The target is a lipocalin-like domain-containing protein from Xenorhabdus.

Target sequence: MADWDLKHMHMTFINNTDFSFTLGNFGINMKEGTVDPYPPDSIGSHETVTINARSTSLVMGLEGTITYYAQGNNGRMDIYIDMPIFGGNTFTVTFYELSDLTYTAENTTGKLKSNPIVTIKHK

Starting minibinder sequence: VSKKEHRRERLLMEIATQEKDIPIIRKNPSARAYLKMLGLSAKQAIEIKRQRIEDYEEELAENEAEDD

All structures and binding outcomes described here are computed predictions rather than measurements.

## Mutant 1

The binder variant with H6->K, A31->D, I46->A and K49->L is predicted to engage the target less strongly than its parent, the starting design. In the parent, H6 rests against target I28 and Y38 and hydrogen-bonds to the target's V35 backbone, while K49 forms a salt bridge with target D5. A31 and I46 have no steady contacts. The mutant cannot be placed reliably, and no single substitution can be blamed.

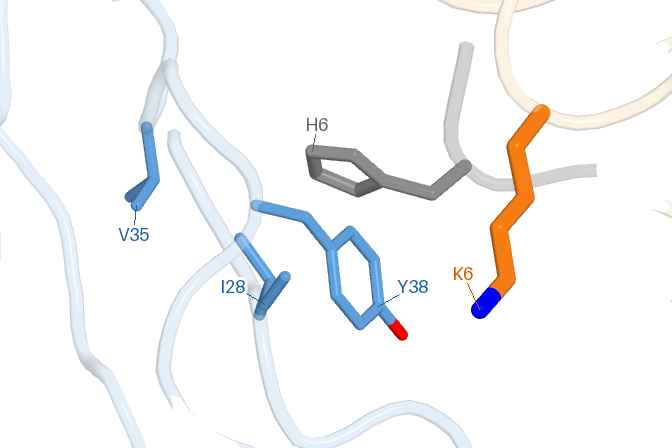
H6->K near target I28, V35 and Y38, with the old side chain gray, the new one orange and target residues blue. Throughout, dashed lines are the polar contacts of just the one model drawn; the discussion ignores those that don't recur across predictions.

## Mutant 2

A45->V yields a binder expected to grip the target less firmly than the parent. A45, in helix 3, lies against target W4. Valine's two extra methyl groups may crowd that ring, though there is no dependable pose to show it.

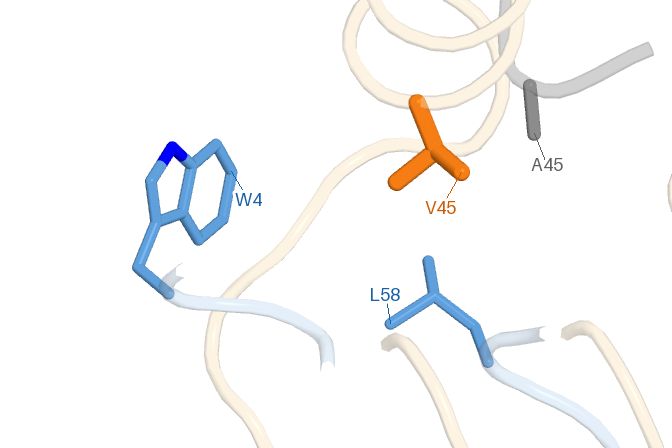
A45->V beside target W4 and L58.

## Mutant 3

With R10->Y, T17->Q, L40->V and R52->H, predicted recognition of the target is poorer than in the parent. The arginines form salt bridges with target D36 and D5, respectively, while T17 touches target S57 and L40 touches target W4. Losing two positive charges may matter, but the mutant's placement is uncertain.

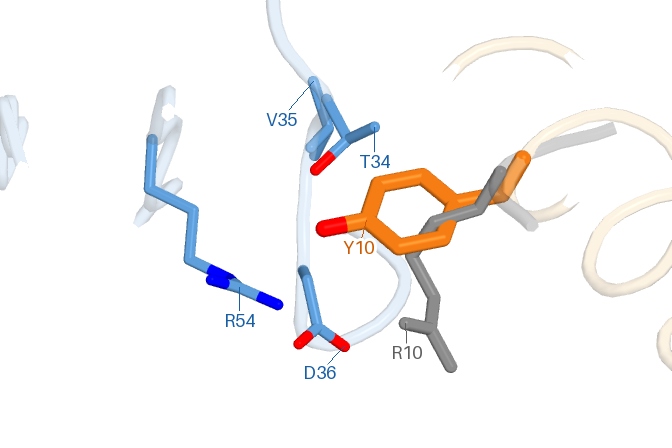
R10->Y overlaid on the parent's pose, with target T34, V35, D36 and R54.

## Mutant 4

With R10->E present, the binder's hold is predicted to loosen. This helix 1 arginine lies against target T34 and pairs with target D36. No convincing pose emerges for the mutant, but glutamate plausibly repels that aspartate.

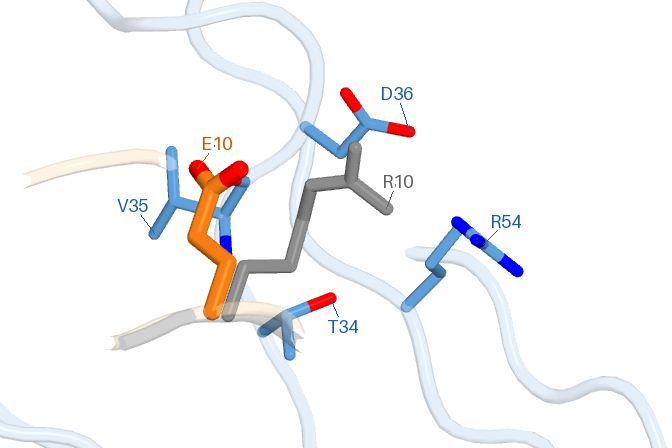
R10->E overlaid on the parent's pose, with target T34, V35, D36 and R54.

## Mutant 5

The computed effect of I48->Y on binding is a reduction from the parent. I48, in helix 3, makes a hydrophobic contact with target W4. The larger, more polar tyrosine may fit poorly there, although its contacts are unresolved.

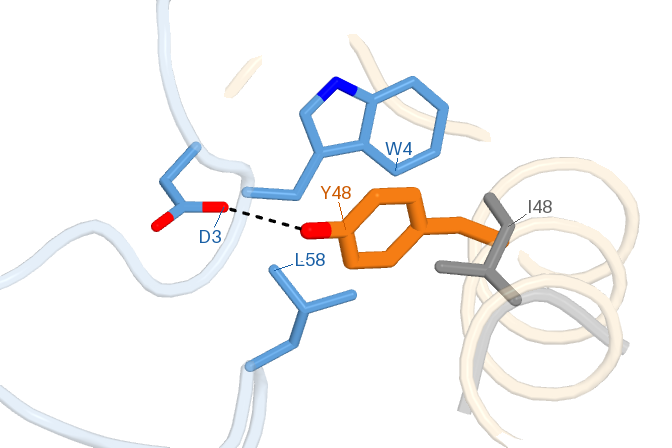
I48->Y near target D3, W4 and L58.

## Mutant 6

The Y56->D variant is modelled as engaging the target less strongly than the parent. Binder Y56 only grazes target T56, and the mutant has no reliable pose, so contacts explain little. Aspartate's low helix propensity could unsettle helix 3.

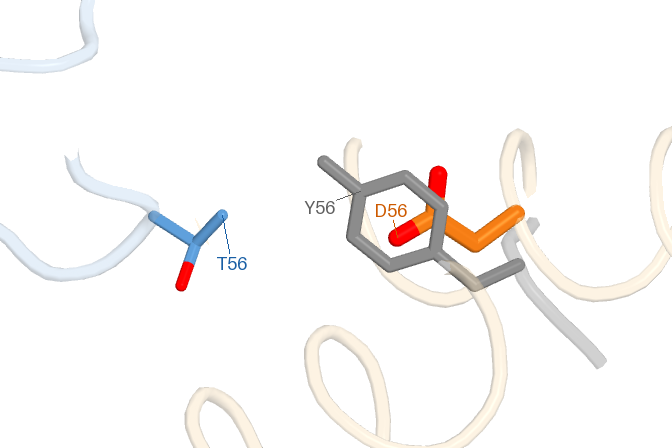
Binder Y56->D beside target T56.

## Mutant 7

H6->V yields a binder with a weaker predicted grip than the parent. Valine cannot reproduce histidine's hydrogen bond to the target's V35 backbone, and it offers no ring to target I28 and Y38. Either loss could matter, but the new arrangement is uncertain.

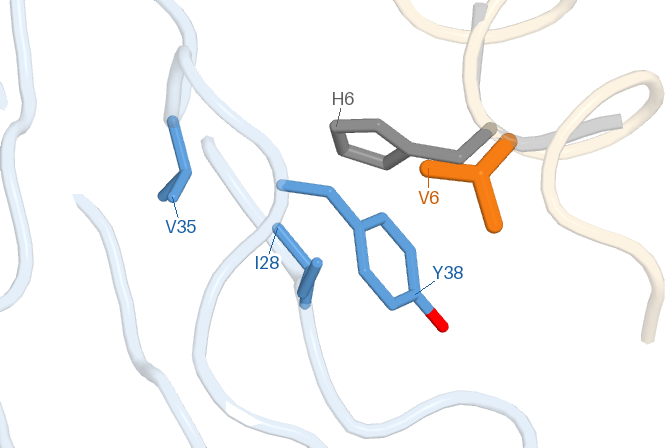
H6->V overlaid on the parent's pose, with target I28, V35 and Y38.

## Mutant 8

With E5->D, R10->I, M13->F and R52->P, computed recognition is poorer than in the parent. Binder E5 has no steady partner, R10 pairs with target D36, and M13 covers target G33 and T34. R52 bonds to the target's A2 backbone and D5 side chain. Proline cannot make those bonds and may distort helix 3, but with four substitutions and no trustworthy pose, the cause stays open.

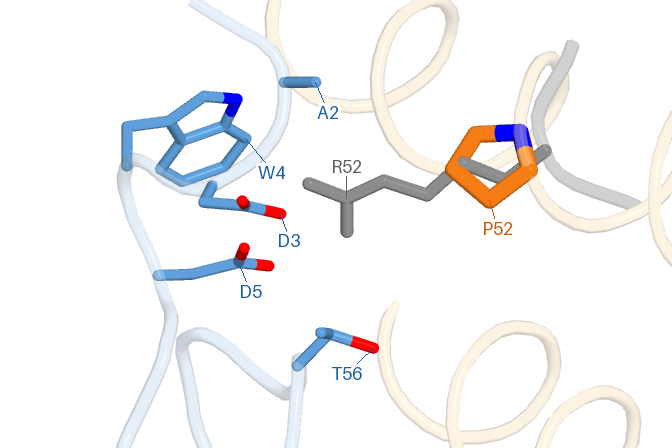
R52->P overlaid on the parent's pose, with target A2, D3, W4, D5 and T56.

## Mutant 9

With R10->V present, the binder's hold is predicted to tighten. Valine keeps the packing against target T34 and D36, while binder R7, one helical turn away, takes over the salt bridge to D36. A compact, neutral side chain may suit this spot better than arginine or glutamate. Tyrosine and isoleucine appear only alongside other substitutions, so their own effects are unknown. This mutant becomes the parent.

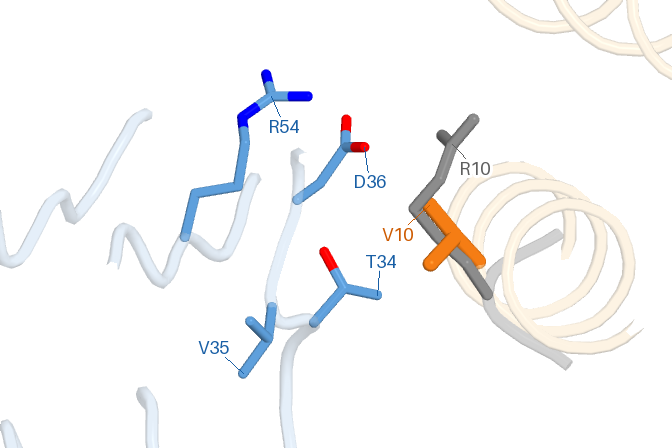
R10->V near target T34, V35, D36 and R54.

## Mutant 10

The predicted effect of R7->H with T17->W is a reduction in binding from the parent. Histidine, mostly uncharged, is a poor replacement in R7's salt bridge to target D36. Tryptophan may be too large where T17 meets target S57 and M60. The mutant has no settled pose, and either substitution could be responsible.

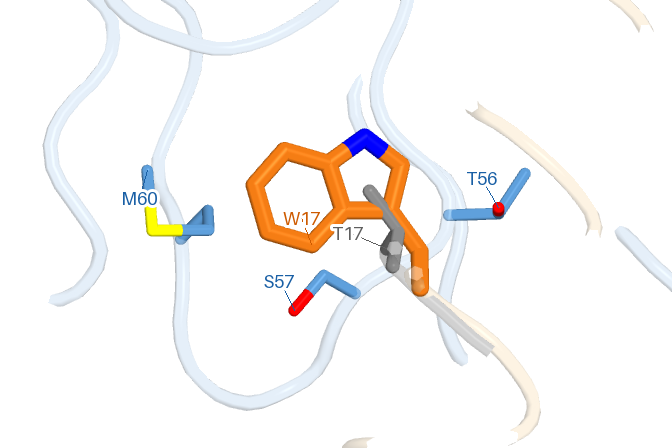
T17->W near target T56, S57 and M60.

## Mutant 11

The E64->D variant is predicted to engage the target more strongly than the parent. Neither acidic side chain makes a steady target contact from this site in helix 3, so contacts do not explain the gain. The substitution is carried forward.

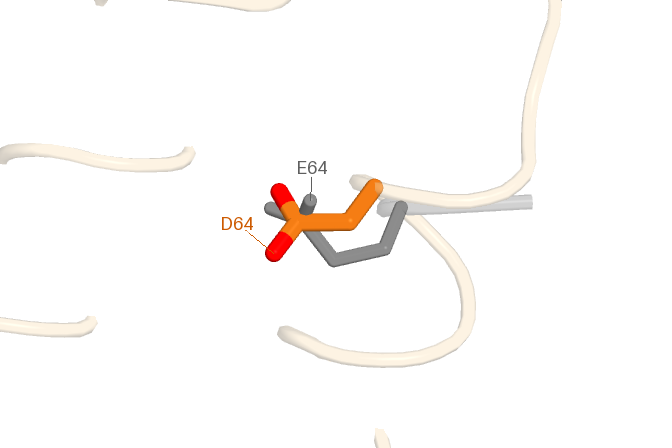
E64->D, with no target residue close enough to draw.

## Mutant 12

E14->D with K49->S yields a binder expected to grip more firmly than the parent. The shorter D14 gives up packing on target T34, keeps the hydrogen bond to target T56 and forms a salt bridge with target R54. S49 loses lysine's contacts with target W4 and D5 and only brushes target L58.

The binder also shifts. H6 gains a hydrogen bond to target D36, and D21 settles against target V59. V1 trades backbone hydrogen bonds with target N25 and Y38 for packing on that tyrosine, which binder K3 leaves. The gain may reflect this whole rearrangement, and both substitutions are kept.

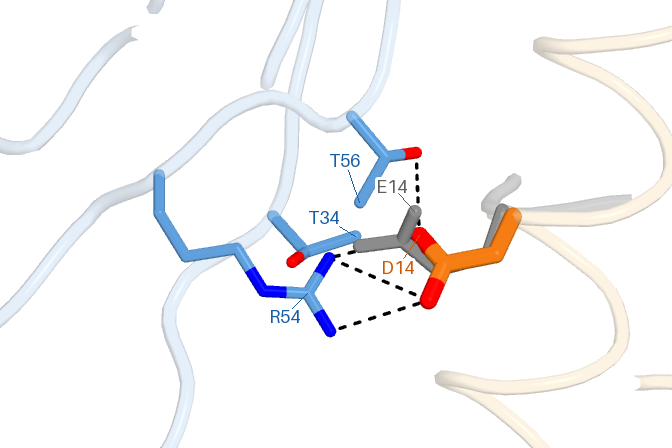
E14->D near target T34, R54 and T56.

## Mutant 13

With H6->Q, D21->S, A45->G and Y56->H, predicted recognition is far poorer than in the parent. Q6 still touches target Y38 but loses the hydrogen bonds to its backbone and to target D36. S21 keeps a hydrogen bond to target S57 but loses the packing and the bond to the target's L58 backbone. Binder positions 45 and 56 have only marginal contacts to lose.

Elsewhere, R7 regains target D36, T17 moves from target S57 to T56, and D14 loses its bond to that threonine. Thinner bonding at positions 6 and 21 is a likely, though unisolated, cause.

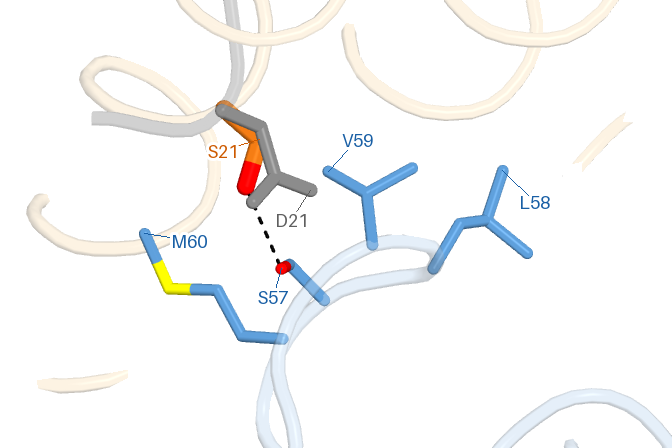
D21->S near target S57, L58, V59 and M60.

## Mutant 14

With E19->K and E66->A present, the binder's hold is expected to stay about the same. Neither position contacts the target steadily before or after, and binder L40 leaves target W4 at no evident cost. The parent is retained.

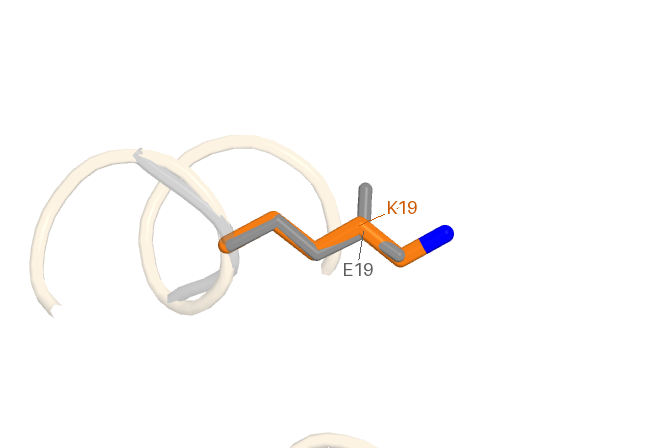
E19->K, with no target residue close enough to draw.

## Mutant 15

The computed effect of K20->L with D21->Y is a large reduction in binding from the parent. K20 pairs with target E32 and lies against target M60, while D21 hydrogen-bonds to target S57 and the L58 backbone. Leucine removes the charge, and tyrosine is probably too bulky for aspartate's place against this loop. The mutant cannot be positioned reliably, and the two effects are inseparable.

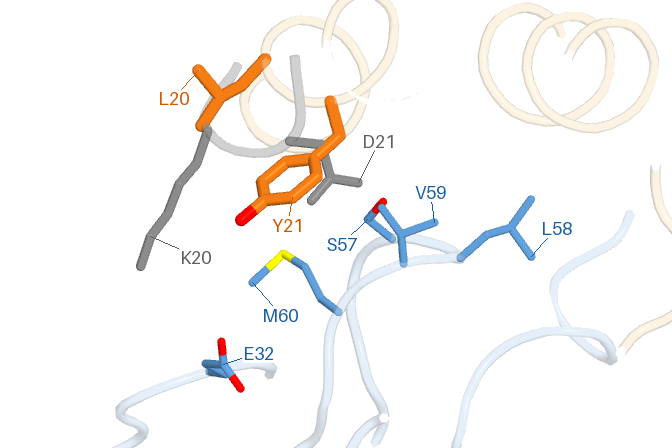
K20->L and D21->Y near target E32, S57, L58, V59 and M60.

## Mutant 16

The variant with K3->E, E9->N, E54->I and Y56->F is predicted to engage the target more strongly than the parent. The first three positions have no steady target contacts, F56 skims target T56 as tyrosine does, and binder L40 loses contact with target W4. These contacts offer no explanation for the gain. All four substitutions pass into the new parent.

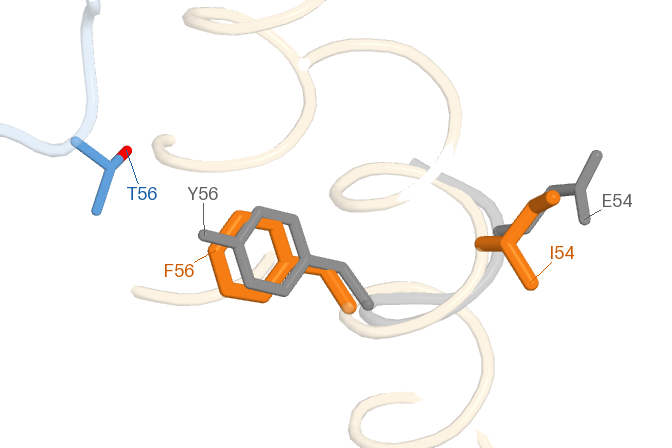
Binder Y56->F and E54->I, with target T56.

## Mutant 17

V10->R with F56->Y yields a binder predicted to grip far less firmly than the parent. The restored arginine touches target D36 without a salt bridge, and position 56 remains peripheral. H6 loses its hydrogen bonds to the target backbone at V35 and Y38, and K20 loses its salt bridge to target E32. The long arginine may disturb the seating of helix 1, consistent with mutant 9, though F56->Y could contribute.

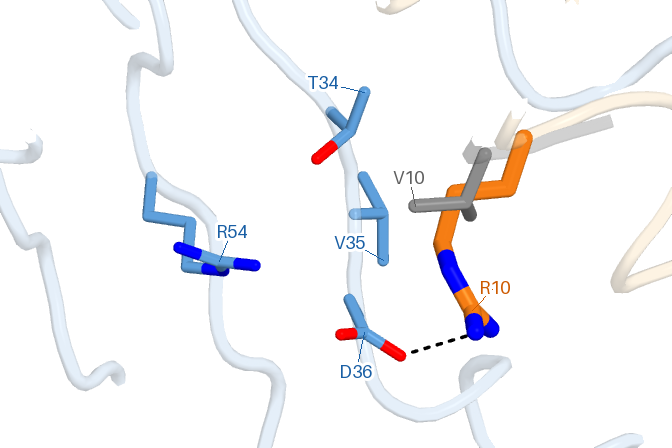
V10->R near target T34, V35, D36 and R54.

## What the predictions favor

The best design is mutant 16, predicted to bind far better than the start and modelled with a confident interface. It carries K3->E, E9->N, R10->V, E14->D, K49->S, E54->I, Y56->F and E64->D.

Final sequence: VSEKEHRRNVLLMDIATQEKDIPIIRKNPSARAYLKMLGLSAKQAIEISRQRIIDFEEELAENDAEDD

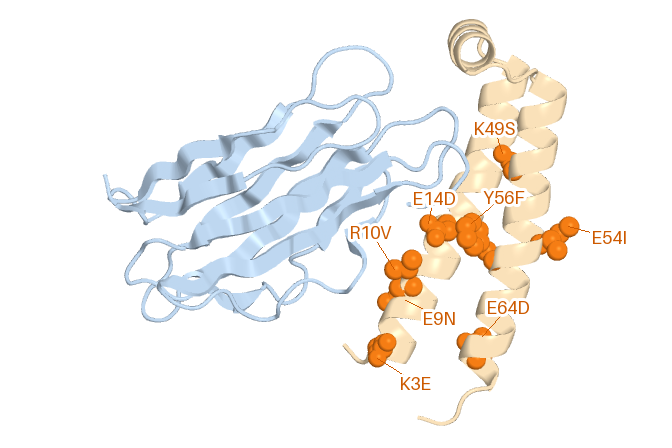
The final complex, with the target pale blue, the binder pale orange and side chains that differ from the start as orange spheres.

Helix 1 carries most of the interface. The predictions favor histidine at binder position 6, bonding to target V35, D36 and Y38, and a compact valine at 10 against target D36. Further along, they favor aspartate at 14 for target R54 and T56, lysine at 20 for target E32, and aspartate at 21 for target S57 and L58, although these three preferences rest on combined substitutions.

Hydrophobic side chains complete the modelled site. Binder I24, I25, A31 and L35 surround target V59, Y34 meets target I85 and F86, and I48 meets target L58. Binder R52 adds packing on target W4 and hydrogen bonds to the target backbone. Of these binder positions, only 48 is tested alone.

The predictions disfavor glutamate at binder position 10, valine at 6, added bulk at 45 or 48 and aspartate at 56. They also caution against stripping several hydrogen bonds or salt bridges from helix 1 at once.